Single-residue variants of a nanobody against Yersinia YmgB/AriR

The target is the biofilm development protein YmgB/AriR from Yersinia. The site is largely helical and mixes acidic and hydrophobic side chains from the N-terminus and from a stretch near the C-terminus.

Target sequence: MDSEQEFFEQQRPEVAQVIGTAVMQLLIESEEVSKDSIAEMIEVLYQEEQVTLAVELAIDILRLPPEG

Starting binder, a 124-residue nanobody (VHH): QVQLQESGGGLVQPGGSLRLSCAASGFTFSGYAMSWVRQAPEKGLEWVSTITHSGNFAYYKDSVKGRFTVSRDNAKNTLYLQMNSLKPEDAAQYYCARGALGPGDSGKFYEDLRGQGTQVTVSS

Backbone model:
Amino acid sequence: MDSEQEFFEQQRPEVAQVIGTAVMQLLIESEEVSKDSIAEMIEVLYQEEQVTLAVELAIDILRLPPEG
Amino acid sequence: QVQLQESGGGLVQPGGSLRLSCAASGFTFSGYAMSWVRQAPEKGLEWVSTITHSGNFAYYKDSVKGRFTVSRDNAKNTLYLQMNSLKPEDAAQYYCARGALGPGDSGKFYEDLRGQGTQVTVSS
């Protein structure tokens, strides 16, 4: 049973769209592109009922690098 | 000084319940997704569940869906795992870890912060 794999395949296009949308907006505004600025831009672009699992997962992935 | 301390493990009969806790300090807890992983004897680390930074969304390994519920209290810097209908295959050392993890993320957590773990034993 590969339902775990199917779940992530279903989320991946939406997560990529969220991150890509944020990057495009940063470039339009001539701002630097970094994990922090992308996460902050996502929080600006998606609010209230627009905050889905994919939106929060996008932010959380950007904040994932191991400390240390 | 990021610190994670798991607690709440113990010995339980099949079908029983346990609630695990993970106390976090040294970082802005509400800014990070948190995950539960487990390790049974002679097995590698296995991802169990993840909850997003806000606590509004969670996802689970298929074998625990409907039996386990992950939650968090960002005001108390604490992560929880409610485990119901426990099976012998759930017996393991359980660890909390910072980060959004999922299926196939075995072994990677050793370099991320995790606590010492708490033991869940299910006796038949």

All structures and binding outcomes here are computed predictions, and none has been measured. Residues are numbered sequentially along each chain, not by an antibody scheme. Each trial makes one swap in the reference, the best design so far, and is compared with it.

Trial 1. F57L replaces a CDR2 phenylalanine that lies against target T52, L53 and E56. The model expects binding to fall sharply, and the starting design remains the reference. The variant cannot be placed on the target with confidence, which suggests that leucine is a poor substitute for the broad aromatic face.

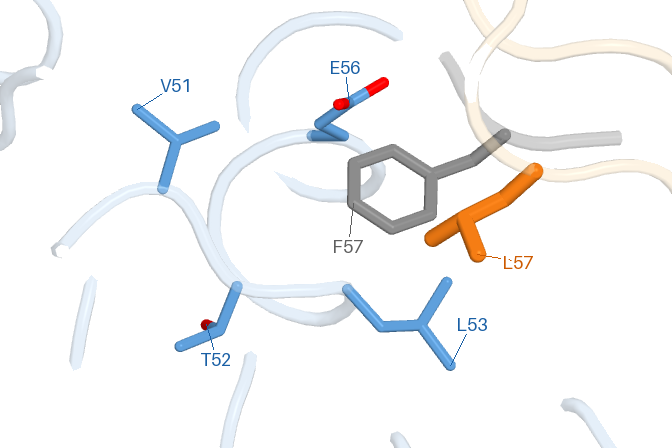
F57L beside target V51, T52, L53 and E56, with the old side chain gray, the new one orange and the target residues blue. In every panel, a dashed line is a polar contact in that particular model; the discussion ignores those that don't recur across predictions.

Trial 2. G99H adds a side chain in CDR3, where glycine only grazes target L64. The swap appears to enhance modeled binding and is carried forward. H99 contacts target E4 and hydrogen bonds to it. The pose shifts, so that binder W47 meets target S3 and E4 and binder T50 also hydrogen bonds to E4, while some other contacts are lost. Giving this carboxylate more polar partners is the likely benefit.

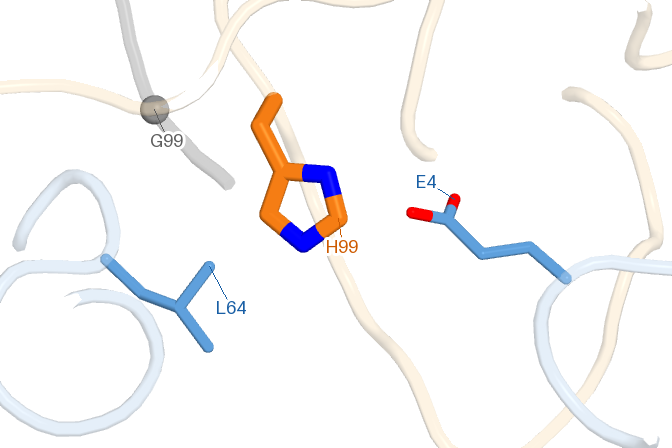
G99H with target E4 and L64.

Trial 3. S54L replaces a CDR2 serine that hydrogen bonds to target E56. The variant is predicted to bind much less strongly and is set aside. No reliable pose emerges. Leucine has no hydroxyl and probably puts nonpolar bulk beside a carboxylate.

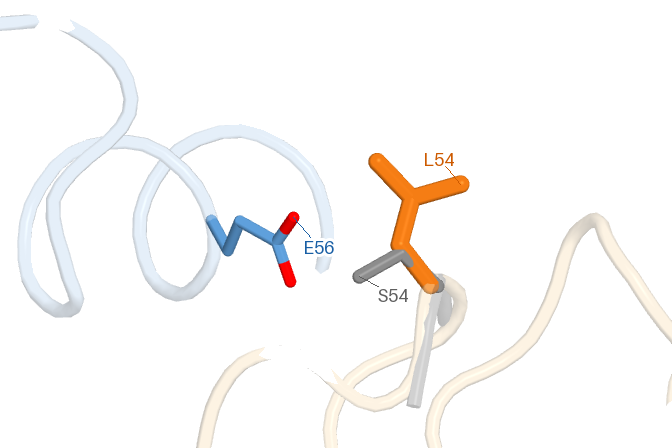
S54L laid onto the earlier design's pose, with target E56.

Trial 4. G31R changes a CDR1 glycine that has only marginal contact with target R63. The swap helps predicted binding and joins the reference. R31 rests against R63, although this brings like charges together. The added contact may outweigh the repulsion, or a positive charge may suit a target that is acidic overall.

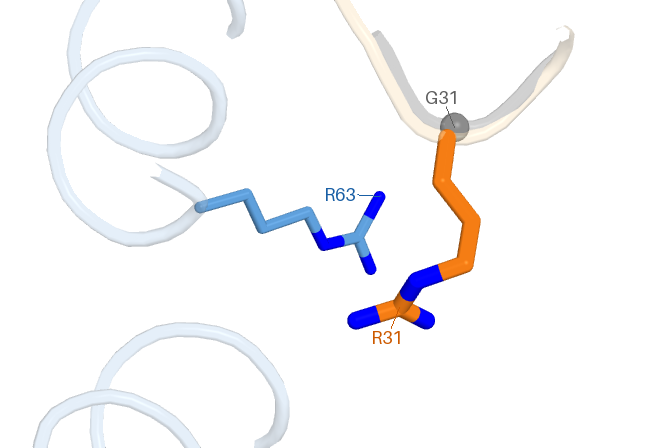
G31R with target R63.

Trial 5. F57H puts a smaller, polar ring where binder F57 covers target T52, L53 and E56. With it in place, modeled binding is far worse, and the reference stands. The binder takes a different pose, with H57 touching target E49 and T52 and hydrogen bonding to the E49 backbone. That bond apparently cannot make up for the lost hydrophobic cover around L53.

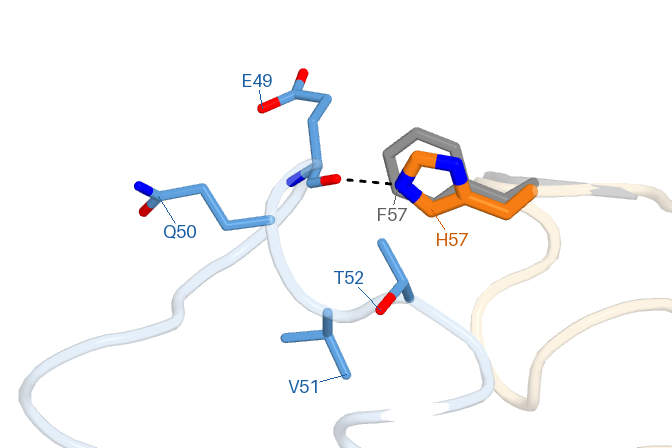
F57H with target E49, Q50, V51 and T52, the old binder laid onto the new pose.

Trial 6. R31K exchanges the arginine lying against target R63 for another basic residue. The model expects binding to hold about level, so R31 stays. K31 scarcely reaches R63. Close contact there thus seems dispensable, and what the two residues share, a positive charge or a long side chain, may matter more.

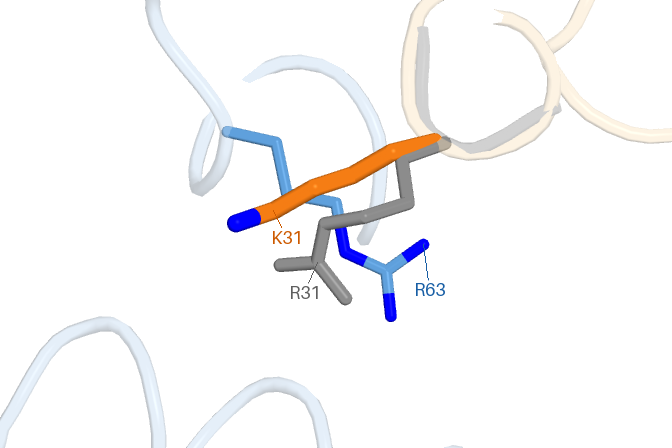
R31K with target R63.

Trial 7. T52R alters the binder's T52, in CDR2, which touches target E56 and hydrogen bonds to it. The swap appears to impair modeled binding severely and is dropped. The prediction settles on no dependable pose. Arginine could in principle pair with E56, but it is probably too long for a space that threonine fills at close range.

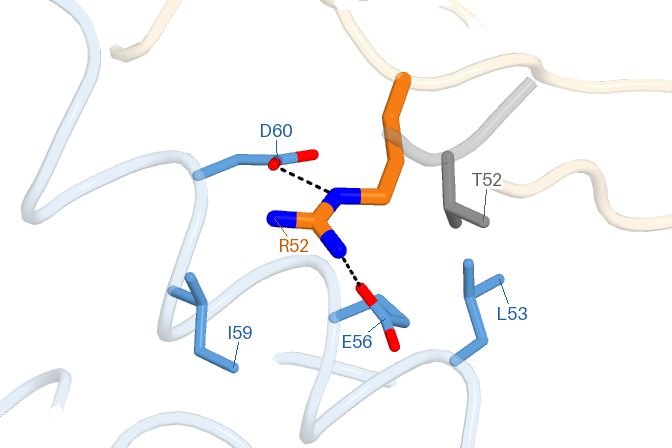
Binder T52R with target L53, E56, I59 and D60.

Trial 8. H53F replaces a CDR2 histidine that contacts target E56, I59 and D60, hydrogen bonding to D60 through both side chain and backbone. The variant is predicted to bind less strongly, and H53 is retained. F53 keeps the E56 and I59 contacts and the backbone bond but loses the side-chain bond to D60, while binder N56 gains a hydrogen bond to E56. Binder W47, Y59 and K61 also lose contacts at the target's N-terminus, so the decline cannot be assigned to the D60 bond alone.

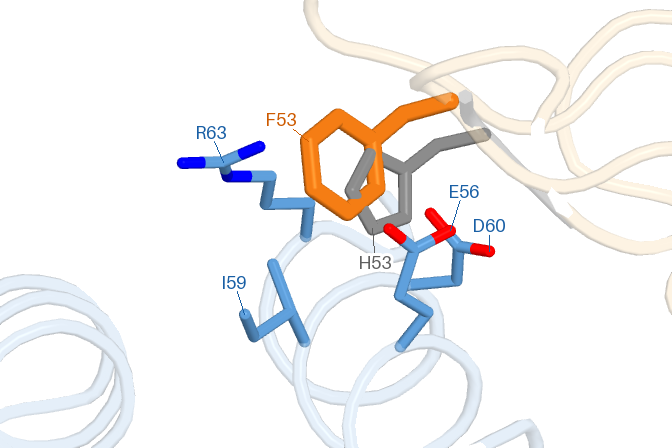
H53F with target E56, I59, D60 and R63.

Trial 9. L101Y enlarges a CDR3 leucine that touches target E4 and I61. The swap neither helps nor hurts predicted binding appreciably, and L101 stays. Y101 keeps I61 and trades E4 for target F8, while binder R31 gains a salt bridge to target D36. The changes may roughly cancel.

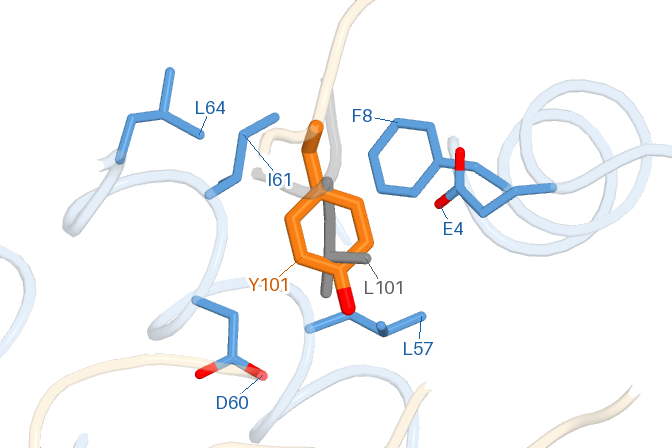
L101Y with target E4, F8, L57, D60, I61 and L64.

Trial 10. H53M substitutes a flexible chain for the ring that meets target E56, I59 and D60. With methionine in place, the binder is expected to fare far worse, and the reference is unchanged. No trustworthy pose is found. Methionine offers neither a flat ring nor a side-chain hydrogen bond donor, which may leave this part of CDR2 poorly seated.

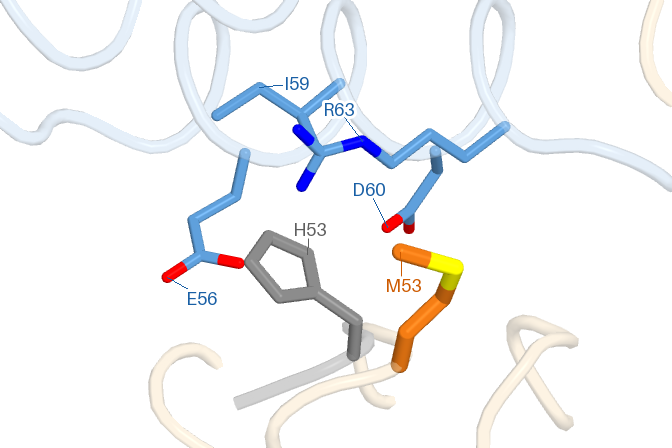
H53M with target E56, I59, D60 and R63.

Trial 11. H99K changes the CDR3 histidine that touches and hydrogen bonds to target E4. The model expects binding to rise, and the variant becomes the reference. K99 forms a salt bridge with E4. Lysine is charged at neutral pH, whereas histidine mostly is not, so it likely complements the carboxylate better.

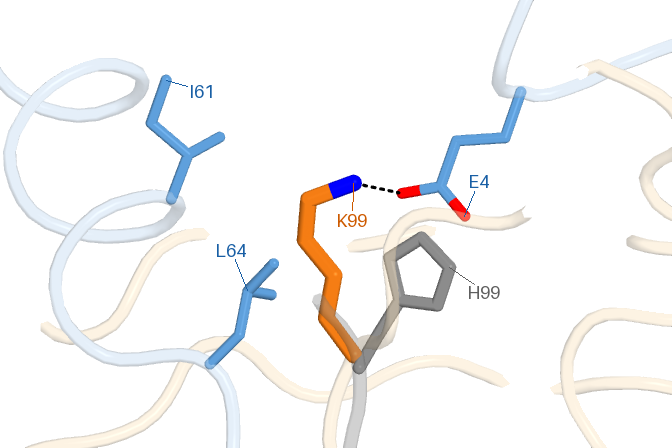
H99K with target E4, I61 and L64.

Trial 12. F57L is now made alongside R31 and K99, in a reference where F57 spans target V51, T52, L53 and E56. It appears to impair modeled binding greatly and is not kept. Binder L57 reaches only L53 and E56, and binder Y32, H53 and R98 also lose contacts. New CDR3 contacts with target I61 and L64 do not seem to compensate for the missing ring.

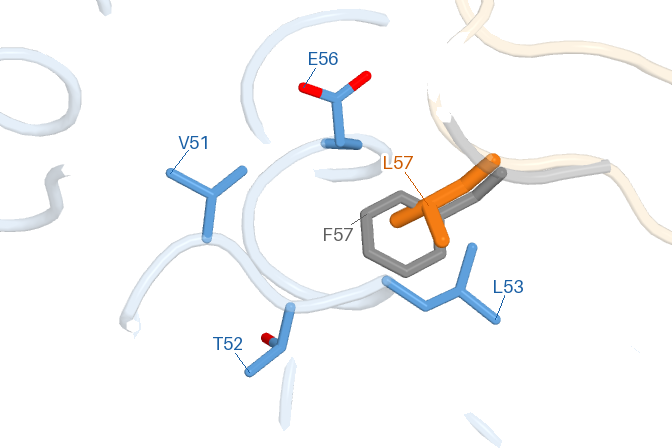
F57L with target V51, T52, L53 and E56.

Trial 13. H53N places a small amide where histidine lies against target E56, I59 and D60. The variant is predicted to bind far less strongly, so the reference holds. N53 preserves the hydrogen bonds to D60 but loses contact with E56 and I59, and binder Y32 parts from target R63. Hydrogen bonding alone therefore seems insufficient at this position.

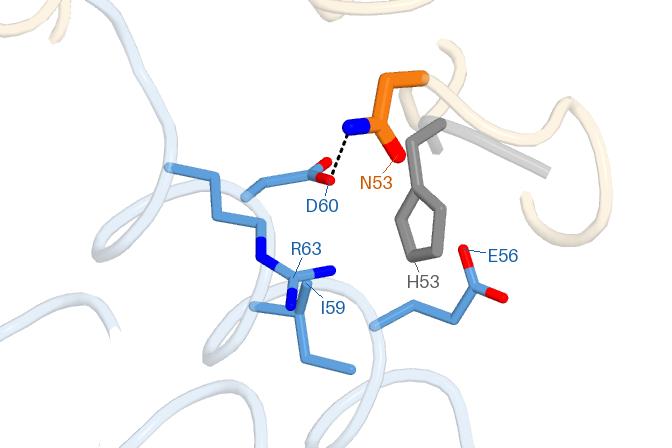
H53N with target E56, I59, D60 and R63.

Trial 14. H53F, this time with K99 present, replaces the histidine that engages target E56, I59 and D60. Computed binding is about the same, and H53 stays. F53 retains E56, I59 and the backbone bond to D60. Binder N56 bonds to E56, and binder A100 and L101 reach target P65 and L64 respectively, although binder Y32 loses R63. Read with the other swaps here, this suggests that a ring matters more than the side-chain bond, and that the cost of phenylalanine depends on the rest of the binder.

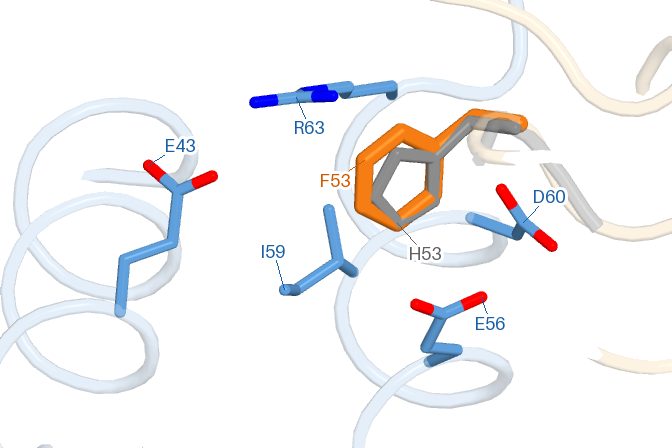
H53F with target E43, E56, I59, D60 and R63.

Trial 15. Y59V shortens a CDR2 tyrosine that hydrogen bonds to target E4 and contacts target E4, F7 and L57. With valine in place, modeled binding is much worse, and the swap is rejected. V59 touches target M1 and F7. It probably lacks the reach to bridge the two segments of the site, and it has no hydroxyl for E4.

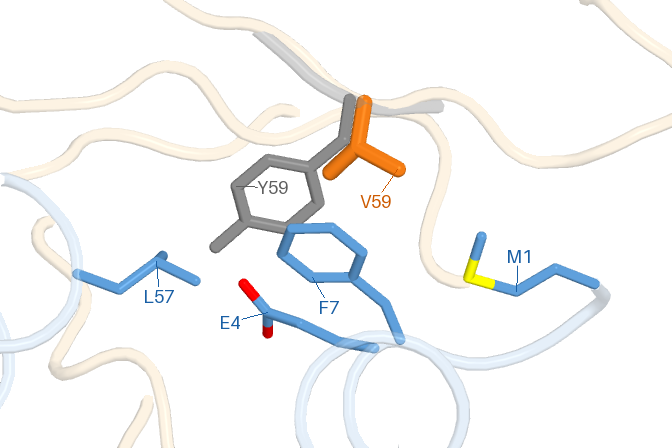
Y59V with target M1, E4, F7 and L57.

Trial 16. Y110L replaces a CDR3 tyrosine that only brushes target E4. The model expects binding to fall, and Y110 is kept. L110 makes no consistent contact with the target. The contacts do not explain the decline, though the tyrosine may help shape CDR3.

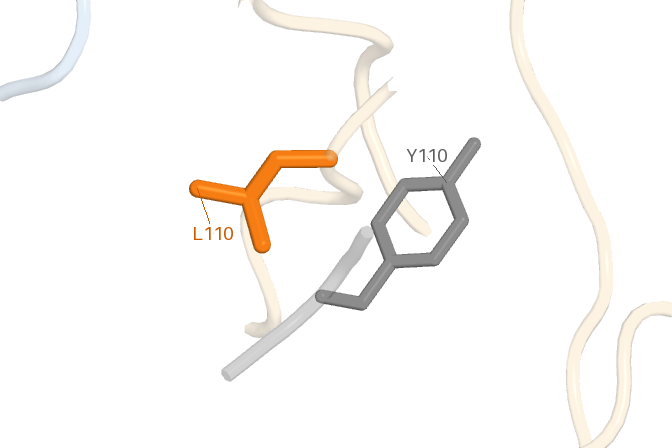
Y110L with the old binder laid onto the new pose and no target residue near enough to draw.

The best design is the reference from trial 11, which differs from the start by G31R and G99K. It ranks far above the start in predicted binding, and its interface is modeled with confidence.

Final sequence: QVQLQESGGGLVQPGGSLRLSCAASGFTFSRYAMSWVRQAPEKGLEWVSTITHSGNFAYYKDSVKGRFTVSRDNAKNTLYLQMNSLKPEDAAQYYCARKALGPGDSGKFYEDLRGQGTQVTVSS

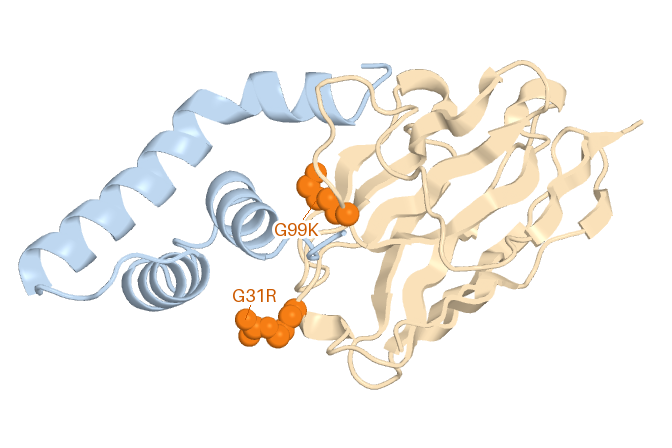
The final complex, with the target pale blue, the binder pale orange and the side chains from G31R and G99K as orange spheres.

The predictions favor a binder whose CDR2 carries the interface. They favor small hydroxyl residues at binder positions 52 and 54 for target E56, and a ring at 53 against target E56 and I59, most dependably histidine, which also bonds to D60. Phenylalanine is preferred at 57 to cover target V51 to L53, and tyrosine at 59 to span target E4, F7 and L57. Outside CDR2, they favor lysine at 99 to pair with target E4, arginine or lysine at 31, and tyrosine over leucine at 110, while 101 accepts either leucine or tyrosine. They disfavor bulky replacements at 52 and 54, loss of the ring at 53, and smaller side chains at 57 and 59.